# Fitting a nanobody to an SH3b domain-containing protein

How can a nanobody grip a surface that mixes aromatic rings, charged groups and exposed backbone? Burying nonpolar atoms is generally favorable, but polar groups that lose their water need new partners. The target posing this problem is an SH3b domain-containing protein from Streptosporangiaceae.

Target sequence: MRLSSKTVGALALGGALAASLLSAPAASAAALPGCPAPRTANVDDGTGVMRGSFNLKTAPYAACGNVAKLHRGQVLYFHCWTRNRYGKHWVFARVKGTGTYGWMSLDNLTSIKNSRLTFCPGEDHRRG

Starting nanobody: EVQLVESGGGVVQPGGSLRLSCAASGFLLGFSAMSWVRQAPGKGPEWVSYILDPEGIIRYADSVKGRFTISRDNSKNTLYLQMNSLRPEDTALYYCAKPKDIDPGSTFDLSSQGTLVTVSS

This is the structural model for those sequences.
Amino acid sequence: MRLSSKTVGALALGGALAASLLSAPAASAAALPGCPAPRTANVDDGTGVMRGSFNLKTAPYAACGNVAKLHRGQVLYFHCWTRNRYGKHWVFARVKGTGTYGWMSLDNLTSIKNSRLTFCPGEDHRRG
Amino acid sequence: EVQLVESGGGVVQPGGSLRLSCAASGFLLGFSAMSWVRQAPGKGPEWVSYILDPEGIIRYADSVKGRFTISRDNSKNTLYLQMNSLRPEDTALYYCAKPKDIDPGSTFDLSSQGTLVTVSS
Repeated sequence: MRLSSKTVGALALGGALAASLLSAPAASAAALPGCPAPRTANVDDGTGVMRGSFNLKTAPYAACGNVAKLHRGQVLYFHCWTRNRYGKHWVFARVKGTGTYGWMSLDNLTSIKNSRLTFCPGEDHRRG
Repeated sequence: EVQLVESGGGVVQPGGSLRLSCAASGFLLGFSAMSWVRQAPGKGPEWVSYILDPEGIIRYADSVKGRFTISRDNSKNTLYLQMNSLRPEDTALYYCAKPKDIDPGSTFDLSSQGTLVTVSS
């Protein structure tokens, strides 16, 4: 309805078709802010193994910056977990045999052991 | 490809100050443990200070606590060591390093060449 049918009548049809272009970007415009990450701490004793080649990230989002490219079979020592804005679990971890740290998605890990999914301190106080 | 280049060494009188810089290329300092290490003439290496962001961990050797400050500027990918109240026993070759592990006695993935600090009247 809309009604209006009124003015909208003819305009709505043409407008609706053109408006489909206008409404296309539902995704939108409310673009997410930068690459937020919680404060971290070494509070999860778990480990996991890279299931393939993926980048270690500067924040718990795939679109954020890269720290290092990791390869299948590399081991991560977990520090703490977060759930990002999309509901995905990410872990802040150290790469075994290095002093390099960063964020990795749970989706990219296998053989997870001894993790209690302990959340990062900032996560315990909510995001905000 | 990955490099650490330090600067800021020199000759200074006891009680003086120096600031050492260590610029990194090929990796992000903010996501790596980093150390300052020194080696005095005729002695082995001695770790001086250690930093890990984003966990906010900073450690100092007892011999430098209260006098030295480690910091970094992630926008410049550069590590710093501010050295105050310098003493003759601080005379050493100073270098920065990316450790292989988080233990102070760890070997290093990468280290700089070193800059000489001489504290002498």

All structures and binding effects here are computed and still need experimental testing. Numbering runs sequentially along each chain, without an antibody scheme. Mutations always belong to the binder, and each trial modifies the parent sequence, meaning the best design so far.

## Trial 1

What does E55L/I102V do? Binder Glu55 lies against target Thr40, Ala41, His79 and Phe92 and hydrogen-bonds to the histidine, while binder Ile102 touches target Arg94.

Result: The variant is a far poorer predicted binder, with no reliable placement on the target. Leucine may fit the glutamate's site badly, but the two mutations cannot be judged separately.

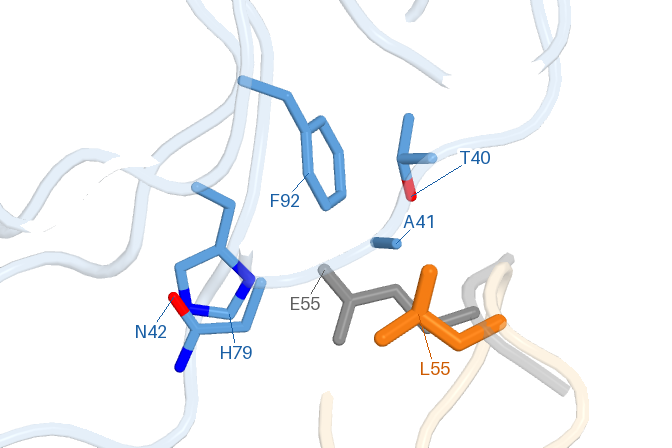
E55L near target Thr40, His79 and Phe92, with the old side chain gray, the new one orange and target residues blue. Dashes in these pictures mark polar contacts in a single prediction; the description keeps to bonds found in a majority of the models.

## Trial 2

Binder Phe31 sits among target Thr58, Val67, Phe92 and Tyr101, pairing backbones with the last, and binder Pro54 also meets Phe92. How does F31A/P54D fare?

Result: It is predicted to destabilize the complex greatly, leaving the binding geometry uncertain. Removing a ring and putting charge beside an aromatic surface could both be costly.

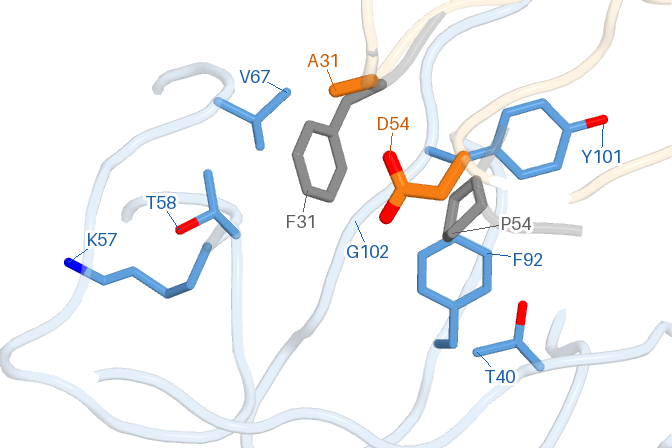
F31A/P54D with target Thr58, Val67, Phe92 and Tyr101.

## Trial 3

What follows from E55H/K100A, which replaces the partner of target His79 and a lysine that grazes target Gly97, Thr98 and Gly99?

Result: This is a poorer predicted binder. No dependable structure emerges to explain why.

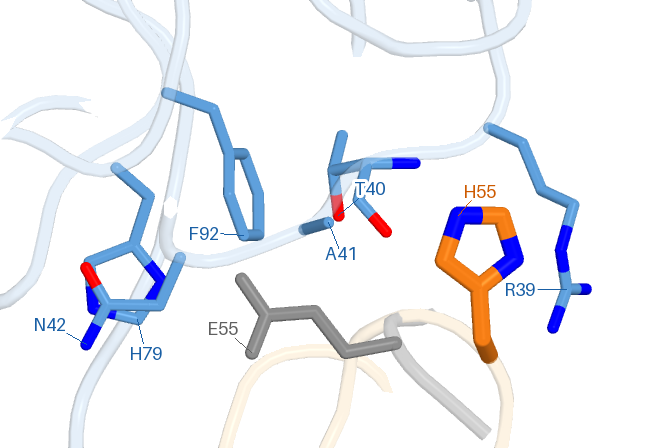
E55H beside target Thr40, Ala41, His79 and Phe92.

## Trial 4

Binder Leu28 rests on target Val67. What if L28Y/E55D enlarges it while shortening the acid that reaches target His79?

Result: The pair is predicted to destabilize the complex, and its contacts are unresolved. Aspartate may fall short of the histidine, or tyrosine may be too bulky.

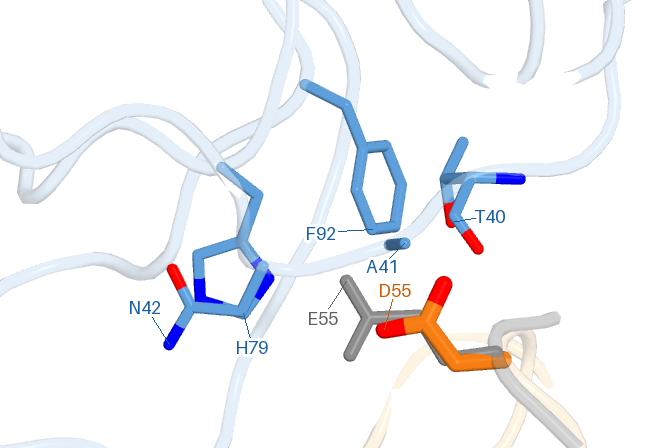
E55D beside target Thr40, Ala41, His79 and Phe92.

## Trial 5

Target Arg94 forms a salt bridge with binder Asp101 and lies against binder Ile102. What does D101Q/I102Q change?

Result: It gives a much poorer predicted binder that cannot be placed reliably. Two flexible, neutral amides may offer the arginine little in exchange for its former partners.

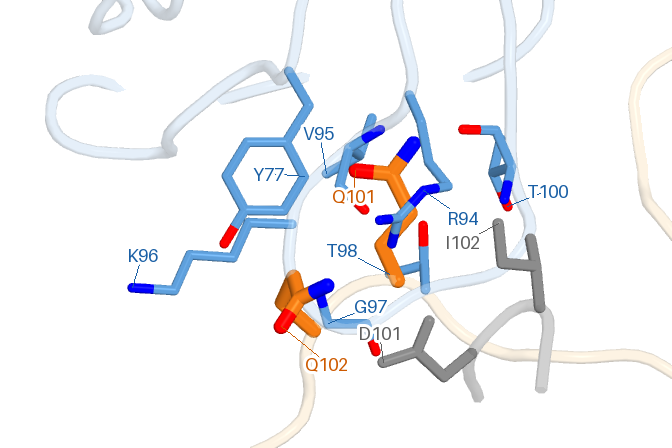
D101Q/I102Q near target Arg94, Thr98 and Thr100.

## Trial 6

Binder Leu52 touches target Tyr101. How does L52I/P54V/E55M/I102V fare, altering this contact along with those at target Phe92, His79 and Arg94?

Result: Predicted binding is about unchanged, and the parent sequence stays. Binder Ile52 and Val102 keep their predecessors' partners, Val54 gains a backbone-mediated hydrogen bond to target Thr40, and both Val54 and Met55 reach target Tyr101. Losing the His79 hydrogen bond and binder Phe31's contact with target Phe92 may offset these gains.

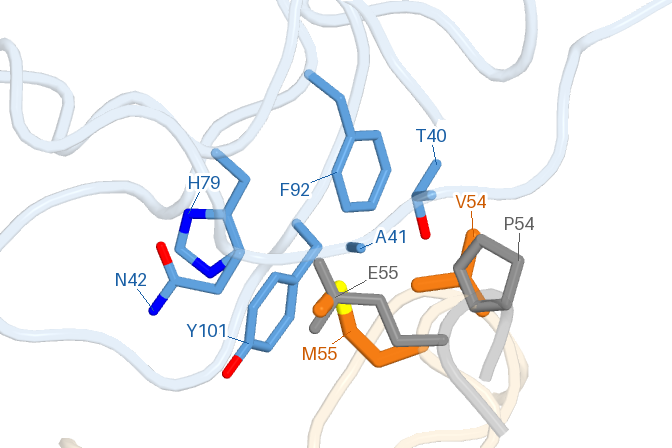
P54V/E55M among target Thr40, His79, Phe92 and Tyr101.

## Trial 7

What happens when D101G/I102P replaces the binder's salt bridge partner and nonpolar neighbor of target Arg94?

Result: The variant is a better predicted binder and becomes the parent sequence. Binder Gly101 makes little contact, Pro102 lies against target Arg94, and binder Pro54 gains a backbone hydrogen bond with target Thr40. The salt bridge is dispensable here, perhaps because flexible glycine and rigid proline together favor a suitable loop shape.

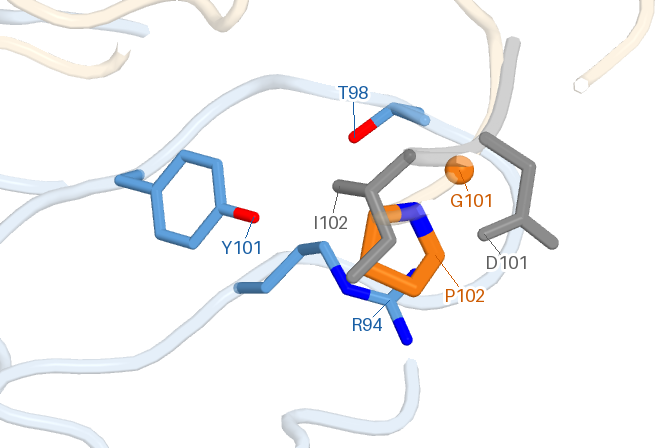
D101G/I102P with target Arg94, Thr98 and Tyr101.

## Trial 8

Binder Leu52 meets target Tyr101, while binder Pro54 touches target Phe92 and bonds to Thr40. What does L52I/P54V do?

Result: It is predicted to destabilize the complex severely, with no trustworthy arrangement found. Both mutations appear in trial 6 without a net penalty, so their effect probably depends on the surrounding sequence.

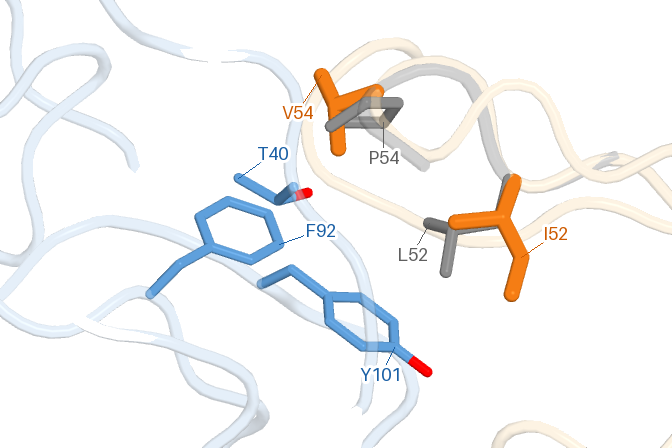
L52I/P54V near target Thr40, Phe92 and Tyr101.

## Trial 9

Binder Ser32 only brushes target Gly99. What if F31Y/S32T/E55Q/P102L changes it together with the residues facing target Thr58, His79 and Arg94?

Result: A far poorer predicted binder emerges. Its position is uncertain, and no single mutation can be blamed.

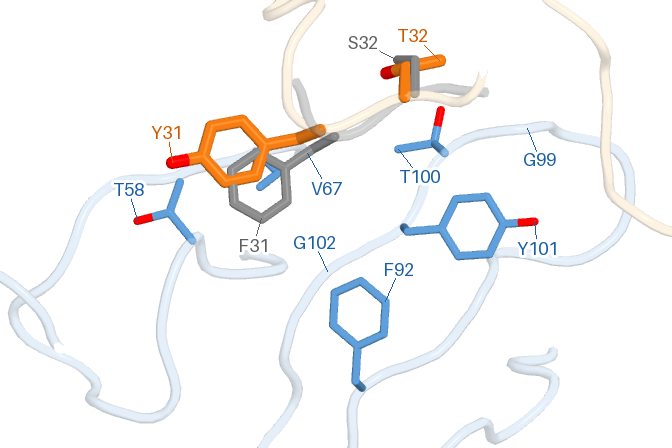
F31Y/S32T with target Thr58, Val67, Gly99 and Tyr101.

## Trial 10

Binder Ala33 pairs backbones with target Gly99. How does S32F/A33G/L52F/P102V fare, trimming that alanine, adding rings near target Gly99 and Tyr101, and replacing the proline beside Arg94?

Result: The set is predicted to destabilize the complex strongly and yields no credible binding mode. Crowding by the rings or looser loops could be responsible.

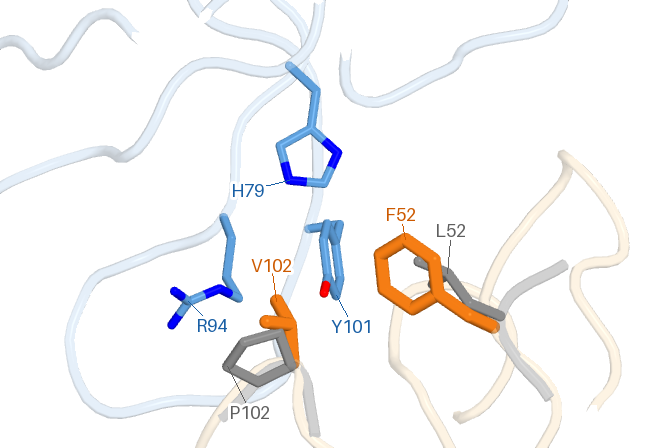
L52F/P102V with target His79, Arg94 and Tyr101.

## Trial 11

What comes of F31Y/L52M/G101S/P102I? Binder Phe31 and Leu52 both touch target Tyr101, binder Gly101 hardly engages, and Pro102 meets target Arg94.

Result: This is a much poorer predicted binder, and it shifts on the target. Binder Tyr31 bonds to the backbone of target Thr58, but Met52 nearly loses target Tyr101. Backbone bonds from binder Pro54 and Pro99 to target Thr40 and Gly99 disappear, and these losses probably outweigh the gains.

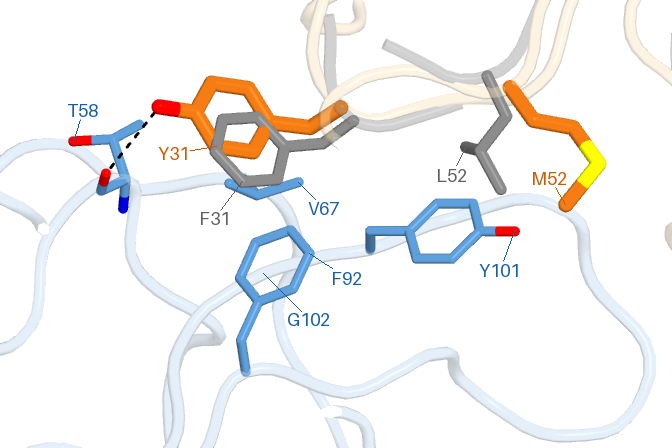
F31Y/L52M among target Thr58, Val67, Phe92 and Tyr101.

## Trial 12

What is the effect of L28I/A33L, which reshapes the leucine on target Val67 and enlarges the alanine bonded to target Gly99?

Result: The mutations are predicted to destabilize the complex greatly, leaving no reliable contacts to inspect. A bulkier residue 33 might obstruct close backbone pairing.

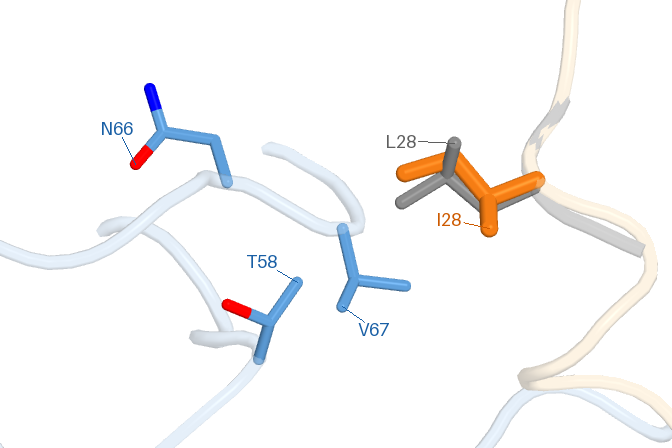
L28I beside target Thr58, Asn66 and Val67.

## Trial 13

Binder Lys100 now pairs backbones with target Thr98. What if L28T/A33I/K100E/P102E replaces it along with the partners of target Val67, Gly99 and Arg94?

Result: The variant is a far poorer predicted binder with an unresolved orientation. Lost nonpolar contact or crowding at position 33 may contribute, and an acid near target Arg94 evidently does not compensate.

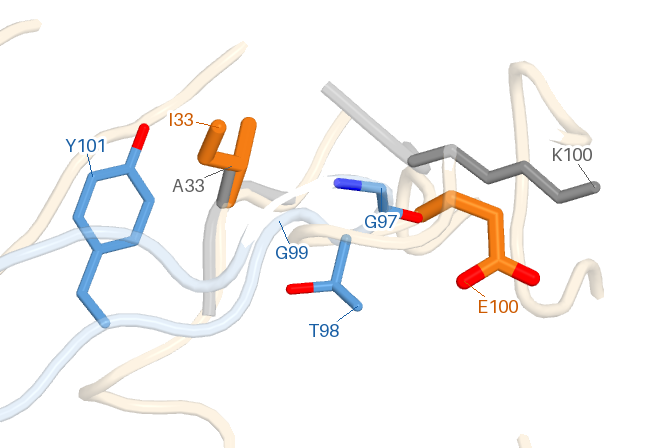
A33I/K100E with target Gly97, Thr98, Gly99 and Tyr101.

## Trial 14

Binder Phe31 and Leu52 touch target Tyr101, while binder Ser32 skims target Gly99 and binder Pro99 bonds to that glycine's backbone. What does F31Y/S32Q/L52I/P99M do?

Result: It is predicted to stabilize the complex, and all four mutations are carried forward. Binder Tyr31 bonds to the backbone of target Thr58, and Gln32 bonds to target Thr100 and the Gly99 backbone. Binder Ile52 and Met99 preserve the earlier contacts.

The new bonds may outweigh what is lost: the ring's contact with target Phe92, binder Lys98's bond to target Thr100, and binder Pro54's backbone pairing with target Thr40. F31Y and L52I also occur in poorer variants, so the credit belongs to the combination.

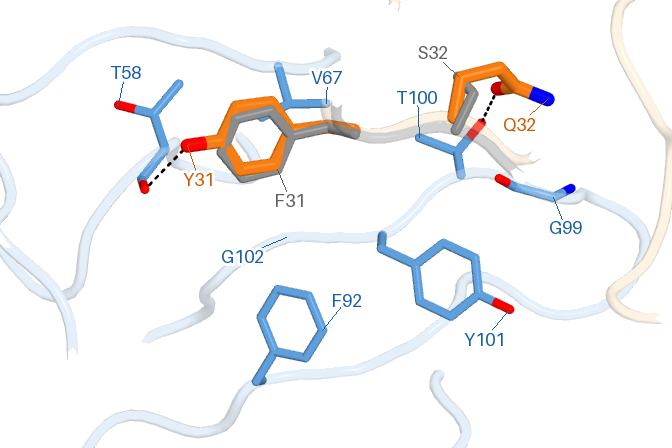
F31Y/S32Q with target Thr58, Gly99, Thr100 and Tyr101.

## Trial 15

Binder Pro54 and Glu55 both lie against target Phe92, and the glutamate still bonds to target His79. How does P54V/E55M fare?

Result: The pair makes a better predicted binder and joins the parent sequence. Both new side chains touch target Phe92 and extend to Tyr101, while Met55 stays against target Ala41 and His79 without the hydrogen bond. Broader nonpolar coverage of the rings probably helps, although trials 6 and 8 suggest that context matters.

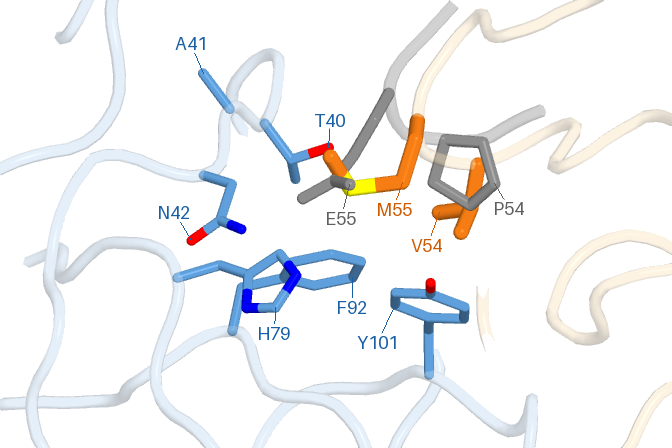
P54V/E55M among target Ala41, His79, Phe92 and Tyr101.

## Trial 16

What follows from Y31W/V54D/K100F/P102A? It replaces the tyrosine bonded to target Thr58, the valine on target Phe92 and Tyr101, and the partners of target Thr98 and Arg94.

Result: It is predicted to destabilize the complex sharply, and no convincing placement remains. As in trial 2, aspartate may suit the aromatic patch poorly, though its effect is not isolated.

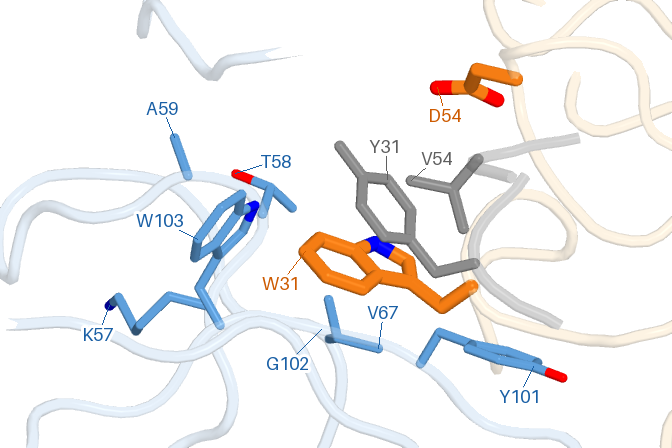
Y31W/V54D with target Thr58, Val67 and Tyr101.

## What does this target want from a binder?

The best design comes from trial 15 and carries F31Y/S32Q/L52I/P54V/E55M/P99M/D101G/I102P. It is a far better predicted binder than the start, with a confidently modelled interface.

Final sequence: EVQLVESGGGVVQPGGSLRLSCAASGFLLGYQAMSWVRQAPGKGPEWVSYIIDVMGIIRYADSVKGRFTISRDNSKNTLYLQMNSLRPEDTALYYCAKMKGPDPGSTFDLSSQGTLVTVSS

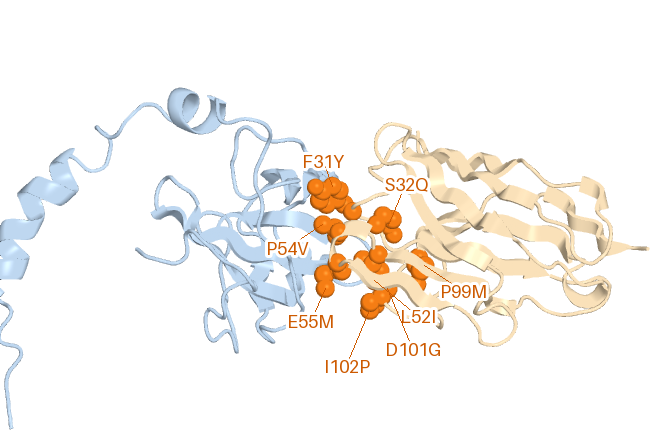
The final complex, with the target pale blue, the binder pale orange and side chains that differ from the start as orange spheres.

The predictions favor nonpolar coverage of the target's rings, with binder Ile52, Val54 and Met55 together covering target Tyr101, Phe92 and His79. Binder Leu28 and Tyr31 rest on target Val67, and that tyrosine also engages target Thr58 and Tyr101. Near target Arg94, the binder's Gly101 and Pro102 are jointly preferred to the original salt-bridging pair.

Along the target loop from Thr98 to Thr100, the predictions favor hydrogen bonds, supplied by the amide of binder Gln32 and the backbones of Ala33, Met99 and Lys100.

They disfavor combinations that put bulk at binder position 33, aspartate at 54 or polar side chains at 102, or that strip the ring from 31. Every trial changes several residues, so these preferences are best applied as combinations.